# Minibinder interface with a Sulfolobaceae HTH bat-type domain

An isoleucine on one helix of the target, an HTH bat-type domain-containing protein from Sulfolobaceae, sits amid the nonpolar side chains of a two-helix, 75-residue minibinder. All structures here are predicted, and the binding outcomes are computed from them rather than measured.

Target: MKKLYKINFSILHEGCWTSNVKDKVVTLNISKYNNNKIKVSIISPRLLIKDLEKSENVYDILKYRKIKGGYVIDFLEETNSTISGYLLSDDNILYHKNIVRQKLEKWEIISLSKSVTNKLTEKFNINTISINEIKPSDILYYGLTEKELLVLKNAISMGYFNYPRAVKANDIAKKLGISKQDFLYHLRNSINKLVSSIDFD

Starting binder: MDDDDDDDDDDEEIAELIEKLKEAEQALKAQIKAYESSSKDDSKDDDKDDKKMLKLLREYFKALNELVEAAIRQI

Modelled complex:
Amino acid sequence: MKKLYKINFSILHEGCWTSNVKDKVVTLNISKYNNNKIKVSIISPRLLIKDLEKSENVYDILKYRKIKGGYVIDFLEETNSTISGYLLSDDNILYHKNIVRQKLEKWEIISLSKSVTNKLTEKFNINTISINEIKPSDILYYGLTEKELLVLKNAISMGYFNYPRAVKANDIAKKLGISKQDFLYHLRNSINKLVSSIDFD
Amino acid sequence: MDDDDDDDDDDEEIAELIEKLKEAEQALKAQIKAYESSSKDDSKDDDKDDKKMLKLLREYFKALNELVEAAIRQI
Repeated sequence: MKKLYKINFSILHEGCWTSNVKDKVVTLNISKYNNNKIKVSIISPRLLIKDLEKSENVYDILKYRKIKGGYVIDFLEETNSTISGYLLSDDNILYHKNIVRQKLEKWEIISLSKSVTNKLTEKFNINTISINEIKPSDILYYGLTEKELLVLKNAISMGYFNYPRAVKANDIAKKLGISKQDFLYHLRNSINKLVSSIDFD
Repeated sequence: MDDDDDDDDDDEEIAELIEKLKEAEQALKAQIKAYESSSKDDSKDDDKDDKKMLKLLREYFKALNELVEAAIRQI
């Protein structure tokens, strides 16, 4: 099998919408919209409409919705002005994600090739890139344990994350036959793993 | 205690996405085991296994991202 690489870097991307934002913003999804545009979905603690509109590379705000703790915002951005648009055009890239905090973009990429690092360095002037060879089995450890999946599934389906909250932790723990402390432990670990796969380096 | 019965559609979506992720994980685990057995033989037919491995990796990441996005949108 071809080798797999986990590639991490951080960048202050001048001219991108991220340079206009000081808040912690999590990118939920980035997908191709058409040949020239990508669709970006973010979570932000503030409604960032005017901040996004300041960027010449942002075309449209498609929709937004208030959630607990902030907003989900969907918008269109020019493909060629973003690292994500570049990465979506490369068949060697299996996965990429970023988080923005205080204008700093933190990236993680899973790739079949190290050659993408040369292109990233040249096109986006990134001088420091961490590269780690990984195996397909390492991708599974991104995921949750069976107990973490069980706990997360029941927390979501029973409305633990709803506003207002539809169920107490103790009620879910009783259904699952575990202690409240075990429920909260596994739930916290499941959330941390999902967020950490985006947020840590 | 306030019970709210408006969340049926969201609950079904999340439950389906969790099952989708489990299925993708199981398929990927099976392919990893099969790949490890095949690579011992140093087979020239590894291209089929490599294509299947890549497809399953892409499906796993897609299922993971869909679950994360849906879960966060419900918060």

That isoleucine is target Ile139. Mutations are always in the binder, and each variant is built on and compared with the incumbent, the best design so far.

## The helical faces

The variant with Ile14 to Asp, Glu25 to Asp and Glu69 to Lys is predicted to underperform the incumbent. Originally, Ile14 in helix 1 rests on target Ile156, and Glu69 in helix 2 on target Leu28 and Asn29. Charging a nonpolar contact may hurt, but no reliable pose emerges to confirm it.

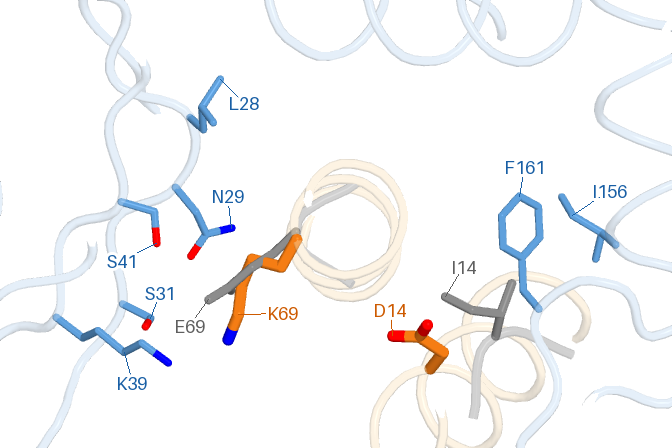
Glu69 to Lys and Ile14 to Asp near target Leu28, Asn29 and Ile156, with old side chains gray, new ones orange and target residues blue. In every panel, a dashed line is a polar contact in that particular model; the text counts only contacts that most of the models share.

Glu25 to Trp, Phe61 to Arg and Ile75 to Val likely disfavor complex formation strongly. Phe61 in helix 2 normally covers target Tyr95, Ile110 and Ile139, a greasy patch that presumably suits arginine poorly. The variant has no dependable placement.

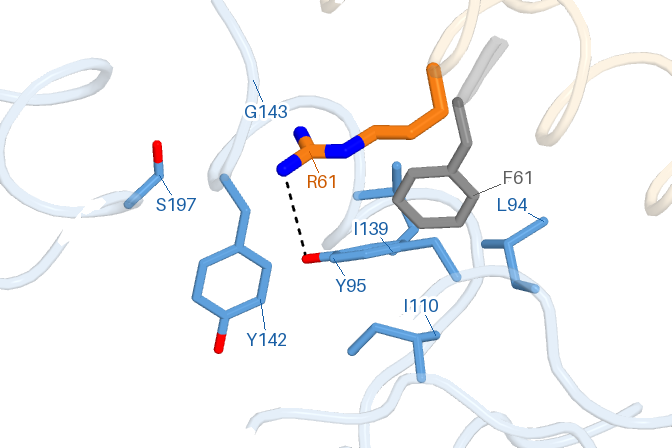
Phe61 to Arg beside target Tyr95, Ile110 and Ile139.

With Met1 to Ile, Leu57 to Ser and Tyr60 to Pro, the model looks like a far worse binder. Leu57 and Tyr60 both contact target Ile139 in the incumbent. Serine gives up nonpolar surface and proline can break helix 2, either of which could explain the unresolved pose.

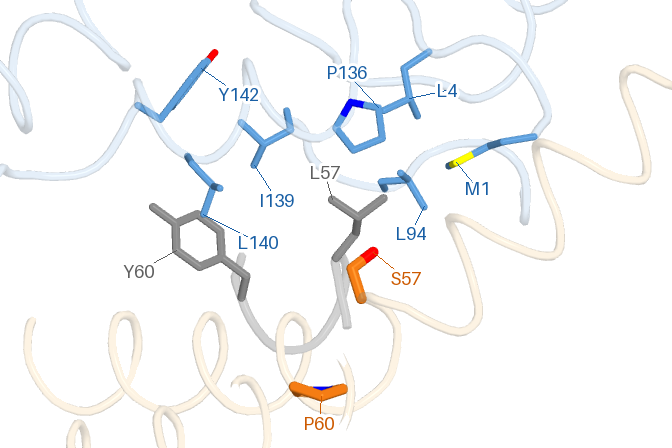
Leu57 to Ser and Tyr60 to Pro, overlaid on the earlier pose near target Leu4 and Ile139.

## The two ends of helix 2

The complex bearing Leu54 to Ile and Arg73 to Ala is likely far tighter. Residue 54 keeps target Leu112 and trades Leu94 for Lys2. Ala73 gives up arginine's hydrogen bond to target Ser41 and salt bridge to Asp74, while binder Gln74 reaches target Ile156 and Ile75 bonds to Arg65 through its backbone. The helix end may settle better, though neither mutation is isolated. This variant becomes the incumbent.

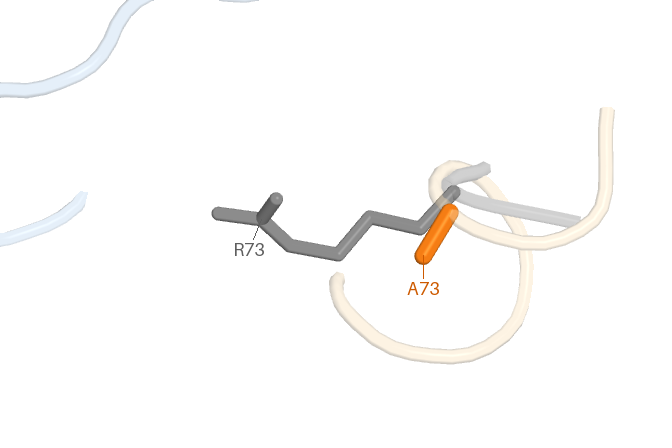
Arg73 to Ala, with the old binder overlaid on the new pose and no target residue near enough to draw.

A binder carrying Leu21 to Phe and Asp50 to Leu is predicted to fall far short of the incumbent. Asp50 hydrogen-bonds to the backbone of target Met1, which leucine's side chain cannot do. In a different pose, Leu50 leans on target Lys2 and Phe21 only grazes Ile156.

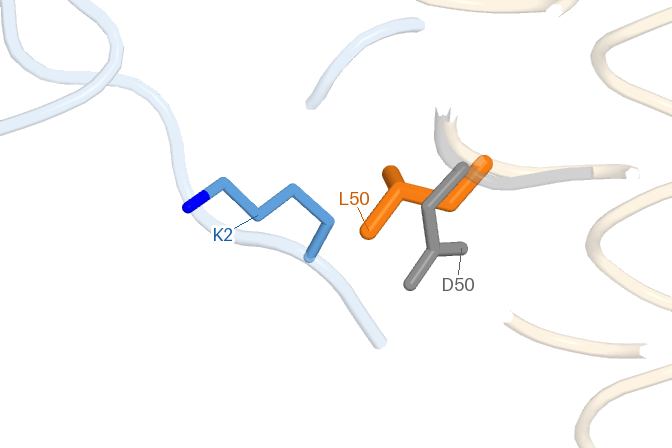
Asp50 to Leu beside target Lys2, with the old binder overlaid on the new pose.

Asp50 to Glu, Tyr60 to Phe and Gln74 to Val likely favor complex formation. The longer Glu50 still touches target Met1 and bonds to the Lys2 backbone. Phe60 loses a hydrogen bond to target Gly143 but spreads over Ile139, Tyr142 and Gly143, and Val74 offers target Ile156 a nonpolar partner. The gain may reflect better packing, and all three are carried forward.

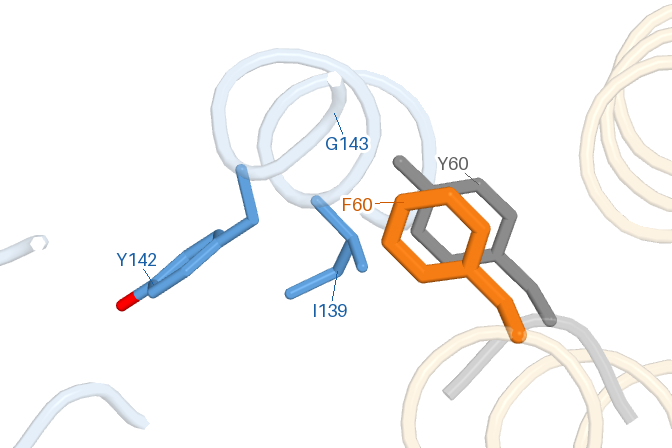
Tyr60 to Phe against target Ile139, Tyr142 and Gly143.

## The target's strands and neighboring helices

The modelled variant with Ile32 to Leu, Asn65 to Asp and Ile72 to Asn looks like a far worse binder. Ile32 in helix 1 normally fits against target Pro136, Ser137 and Leu140, and Ile72 against the strand residues Leu28 and Val72. A polar amide may suit those strands badly, but the pose is too uncertain to tell.

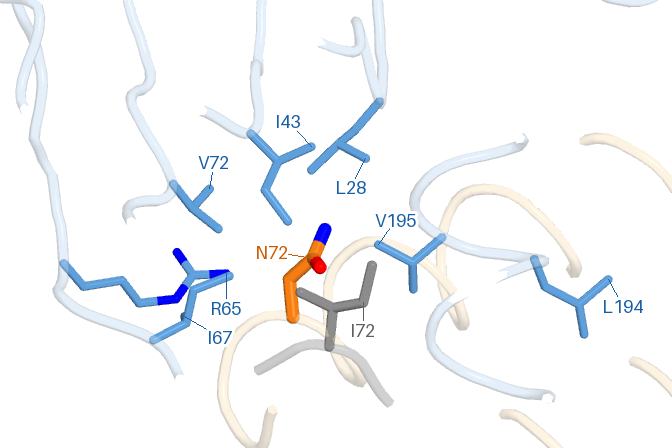
Ile72 to Asn near target Leu28, Ile43 and Val72.

With Leu57 to Phe, Glu69 to His and Val74 to Gln, the complex is likely far looser and has no trustworthy pose. A ring may crowd the space Leu57 fills among target Leu4, Leu94 and Ile139. Glu69's hydrogen bond to target Asn29 is also at risk.

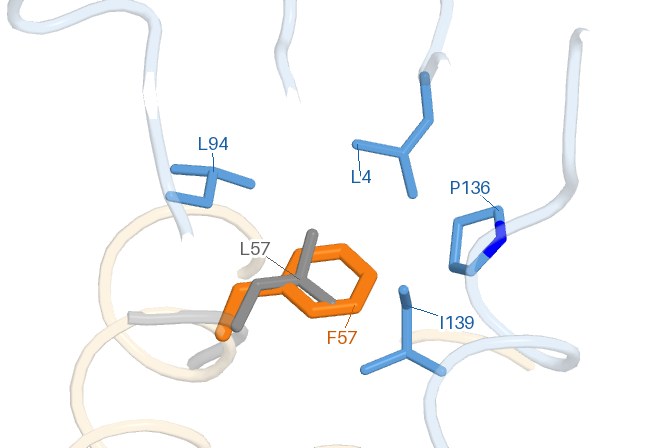
Leu57 to Phe, overlaid on the earlier pose among target Leu4, Leu94 and Ile139.

The binder with Glu36 to Asp, Arg58 to Gln and Asn65 to Ser is predicted to underperform badly. Only Arg58 has substantial contacts to lose, lying along target Leu94 and bonding to the Asp91 backbone. Glutamine may be too short for this, though no convincing pose is available to check.

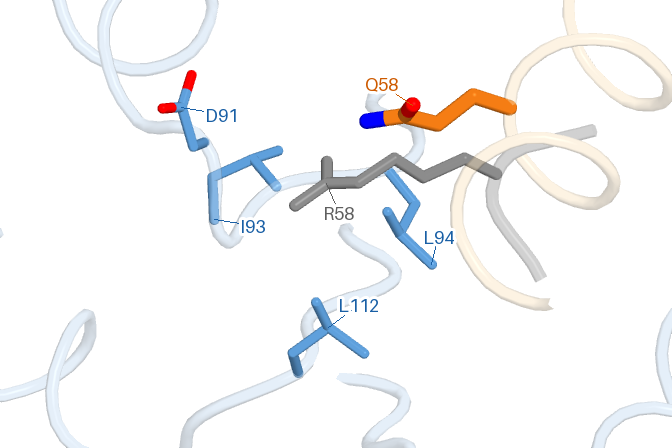
Arg58 to Gln near target Asp91 and Leu94.

Leu57 to Ile, Val68 to Gly and Ile72 to Ala likely favor complex formation. Ile57 keeps target Leu4 and Ile139 but leaves Leu94. Gly68 nearly releases target Leu194, which binder Leu64 picks up. Ala72 keeps target Leu28 and adds a backbone hydrogen bond to Arg65. Smaller residues perhaps let helix 2 sit closer, and this variant takes over as incumbent.

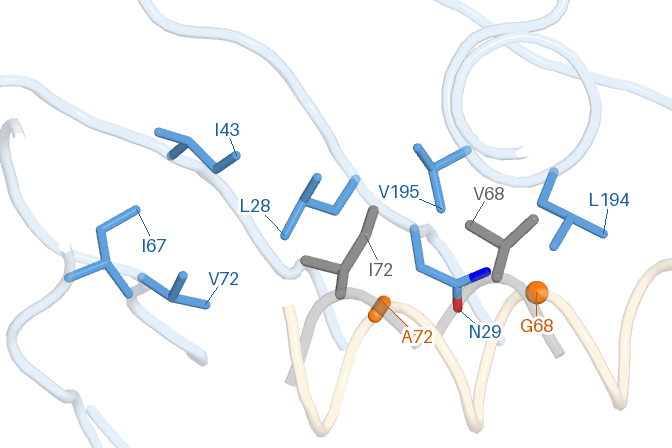
Ile72 to Ala and Val68 to Gly near target Leu28 and Leu194.

## The binder's C-terminus and helix 1

The modelled variant with Ala71 to Leu and Ile75 to Leu looks like neither a better nor a worse binder. Leu71 reaches target Leu152, Ile191 and Leu194, but Leu75 keeps only Phe161, dropping Ile191 and the Arg65 bond. Binder Leu64 also leaves target Leu194, so gains and losses may cancel. The incumbent stays.

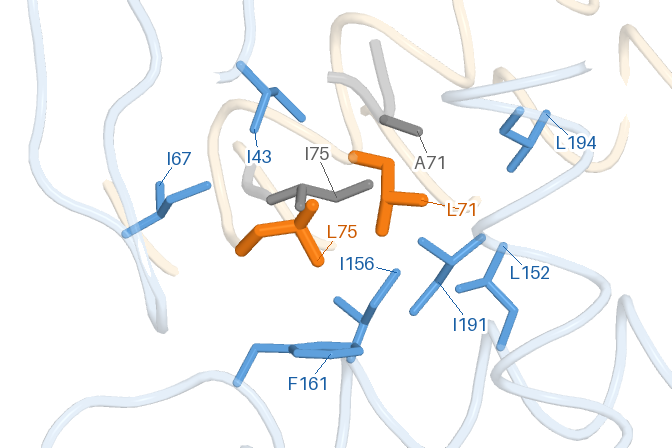
Ile75 to Leu and Ala71 to Leu near target Leu152, Phe161, Ile191 and Leu194.

The complex with Lys22 to Glu, Ala73 to Lys and Ile75 to Leu is likely no different from the incumbent's. Residue 22 swaps a salt bridge with target Glu146 for one with Lys153, so either charge finds a partner. Lys73 contributes little, while Leu75 retains target Phe161 and Ile191. None is kept.

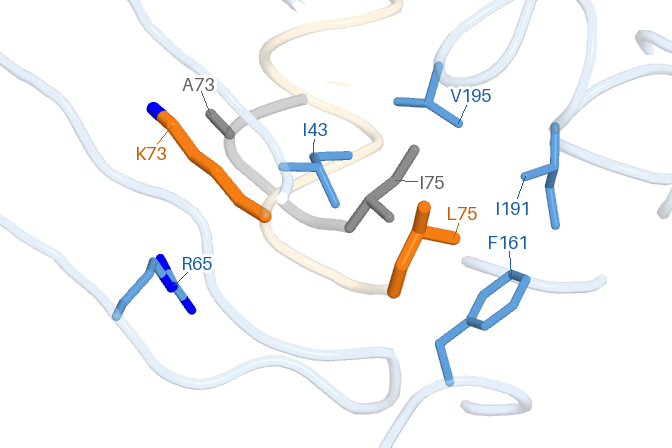
Ile75 to Leu and Ala73 to Lys near target Arg65, Phe161 and Ile191.

A binder carrying Ile18 to Tyr, Leu64 to Lys and Val74 to Pro is predicted to trail the incumbent. The pose shifts, moving residue 18 from target Leu149 and Lys153 to Ile156, and residue 74 from Ile156 to Val26 and Leu28. Lys64 loses target Leu194 and merely brushes Tyr142, plausibly because charge suits that surface poorly.

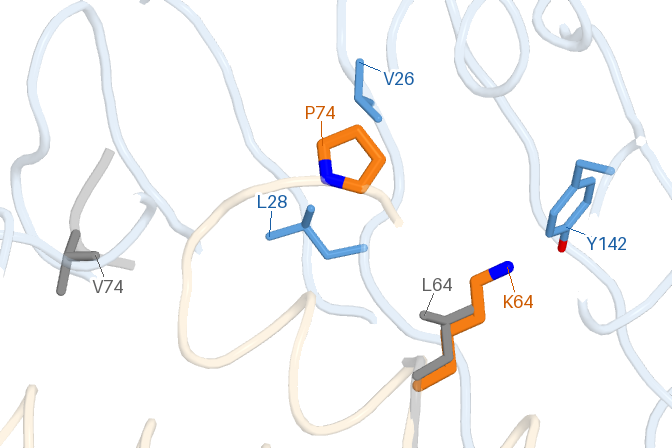
Val74 to Pro and Leu64 to Lys near target Val26, Leu28 and Tyr142, with the old binder overlaid on the new pose.

Asp7 to Asn, Glu36 to Arg and Ile75 to Lys likely disfavor complex formation. Asn7 has no lasting contact, and Arg36 gains a hydrogen bond to target Ser137. Lys75 abandons target Phe161, Ile191 and Arg65 for Asn162, suggesting that the terminus needs a nonpolar side chain.

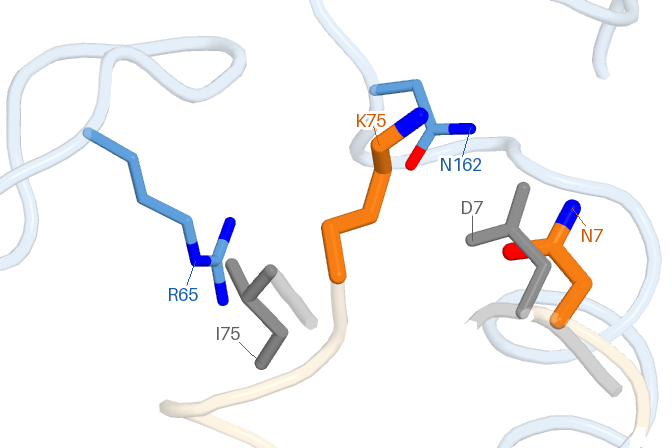
Ile75 to Lys and Asp7 to Asn with target Arg65 and Asn162, the old binder overlaid on the new pose.

## The central patch and its margins

With Phe61 to Tyr, Leu67 to Val and Ile75 to Val, the model looks like a far worse binder. In a shifted pose, Tyr61 loses target Leu94 and Tyr142, Val67 loses Leu194, and Val75 loses Phe161. An added hydroxyl and shorter side chains may each weaken the nonpolar fit.

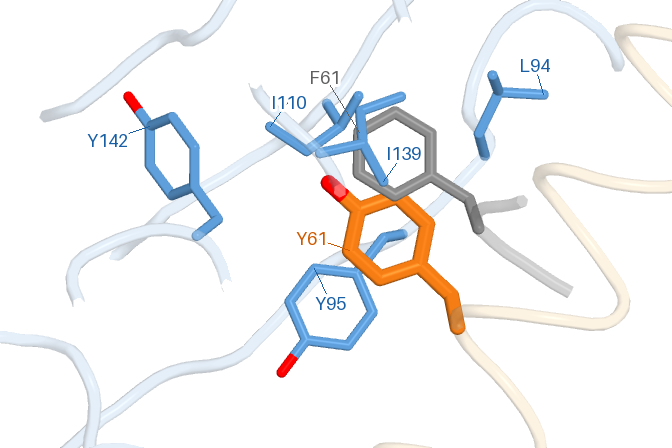
Phe61 to Tyr among target Leu94, Tyr95, Ile110, Ile139 and Tyr142.

The complex bearing Ile18 to Ala and Asp46 to Leu is likely about as tight as the incumbent's. Ala18 almost lets go of target Leu149 and Lys153, so this helix 1 contact appears dispensable. Loop residue 46 makes no persistent contact in either form. The incumbent remains.

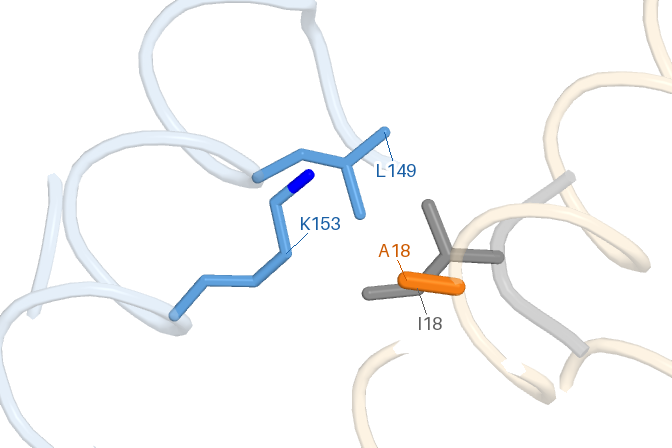
Ile18 to Ala beside target Leu149 and Lys153.

The binder with Tyr35 to Trp, Met53 to Leu and Ala73 to Arg is predicted to match the incumbent and is not adopted. Trp35 still covers target Met1, while Leu53 keeps only Pro136. Arg73 regains its salt bridge to target Asp74, but residues 73 and 75 lose their backbone bonds to Arg65. Arginine is therefore tolerable in this background.

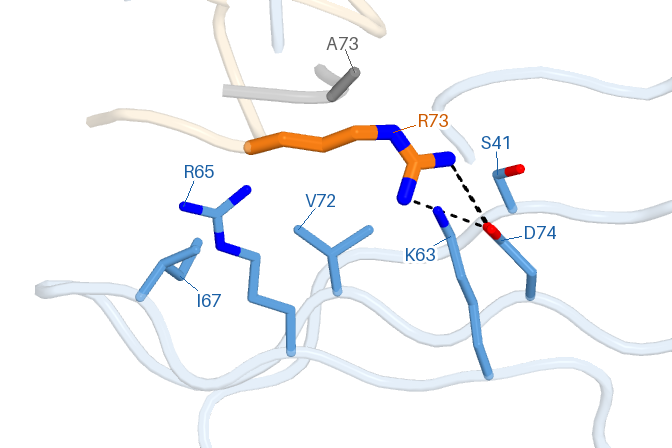
Ala73 to Arg near target Arg65, Val72 and Asp74.

## What the target wants

The best design carries Glu50, Ile54, Ile57, Phe60, Gly68, Ala72, Ala73 and Val74. Its modelled interface is confident, and it is predicted to bind far better than the start.

Final binder: MDDDDDDDDDDEEIAELIEKLKEAEQALKAQIKAYESSSKDDSKDDDKDEKKMIKLIREFFKALNELGEAAAAVI

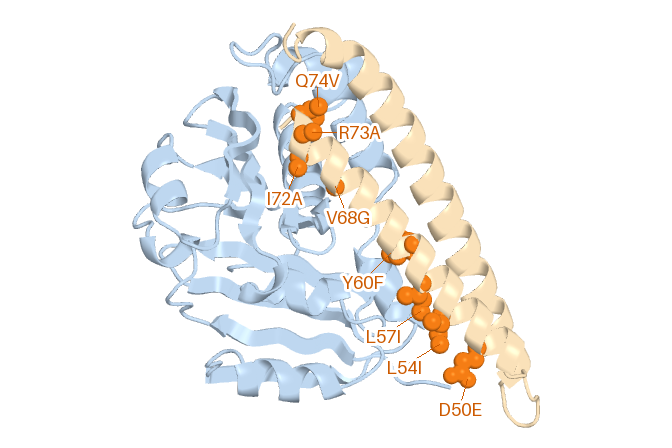
The final complex, with the target pale blue, the binder pale orange and changed side chains as orange spheres.

Because mutations come in groups, preferences at single positions are inferences. The predictions favor a nonpolar center around target Ile139, with an aliphatic residue at binder position 57 and phenylalanines at 60 and 61, flanked by Ile32 on target Leu140 and Ile54 on Leu112. Glu50 and Arg58 supply hydrogen bonds to the target backbone.

Toward the C-terminus, they favor leucines at 64 and 67 against target Leu194, small residues at 68 and 72, valine at 74, and isoleucine or leucine at 75 against target Phe161. Positions 22, 35 and 73 appear flexible, and 18 accepts alanine. They disfavor variants with charge at 14, 61, 64 or 75, serine or phenylalanine at 57, tyrosine at 61, asparagine at 72, valine at 75, or proline in helix 2.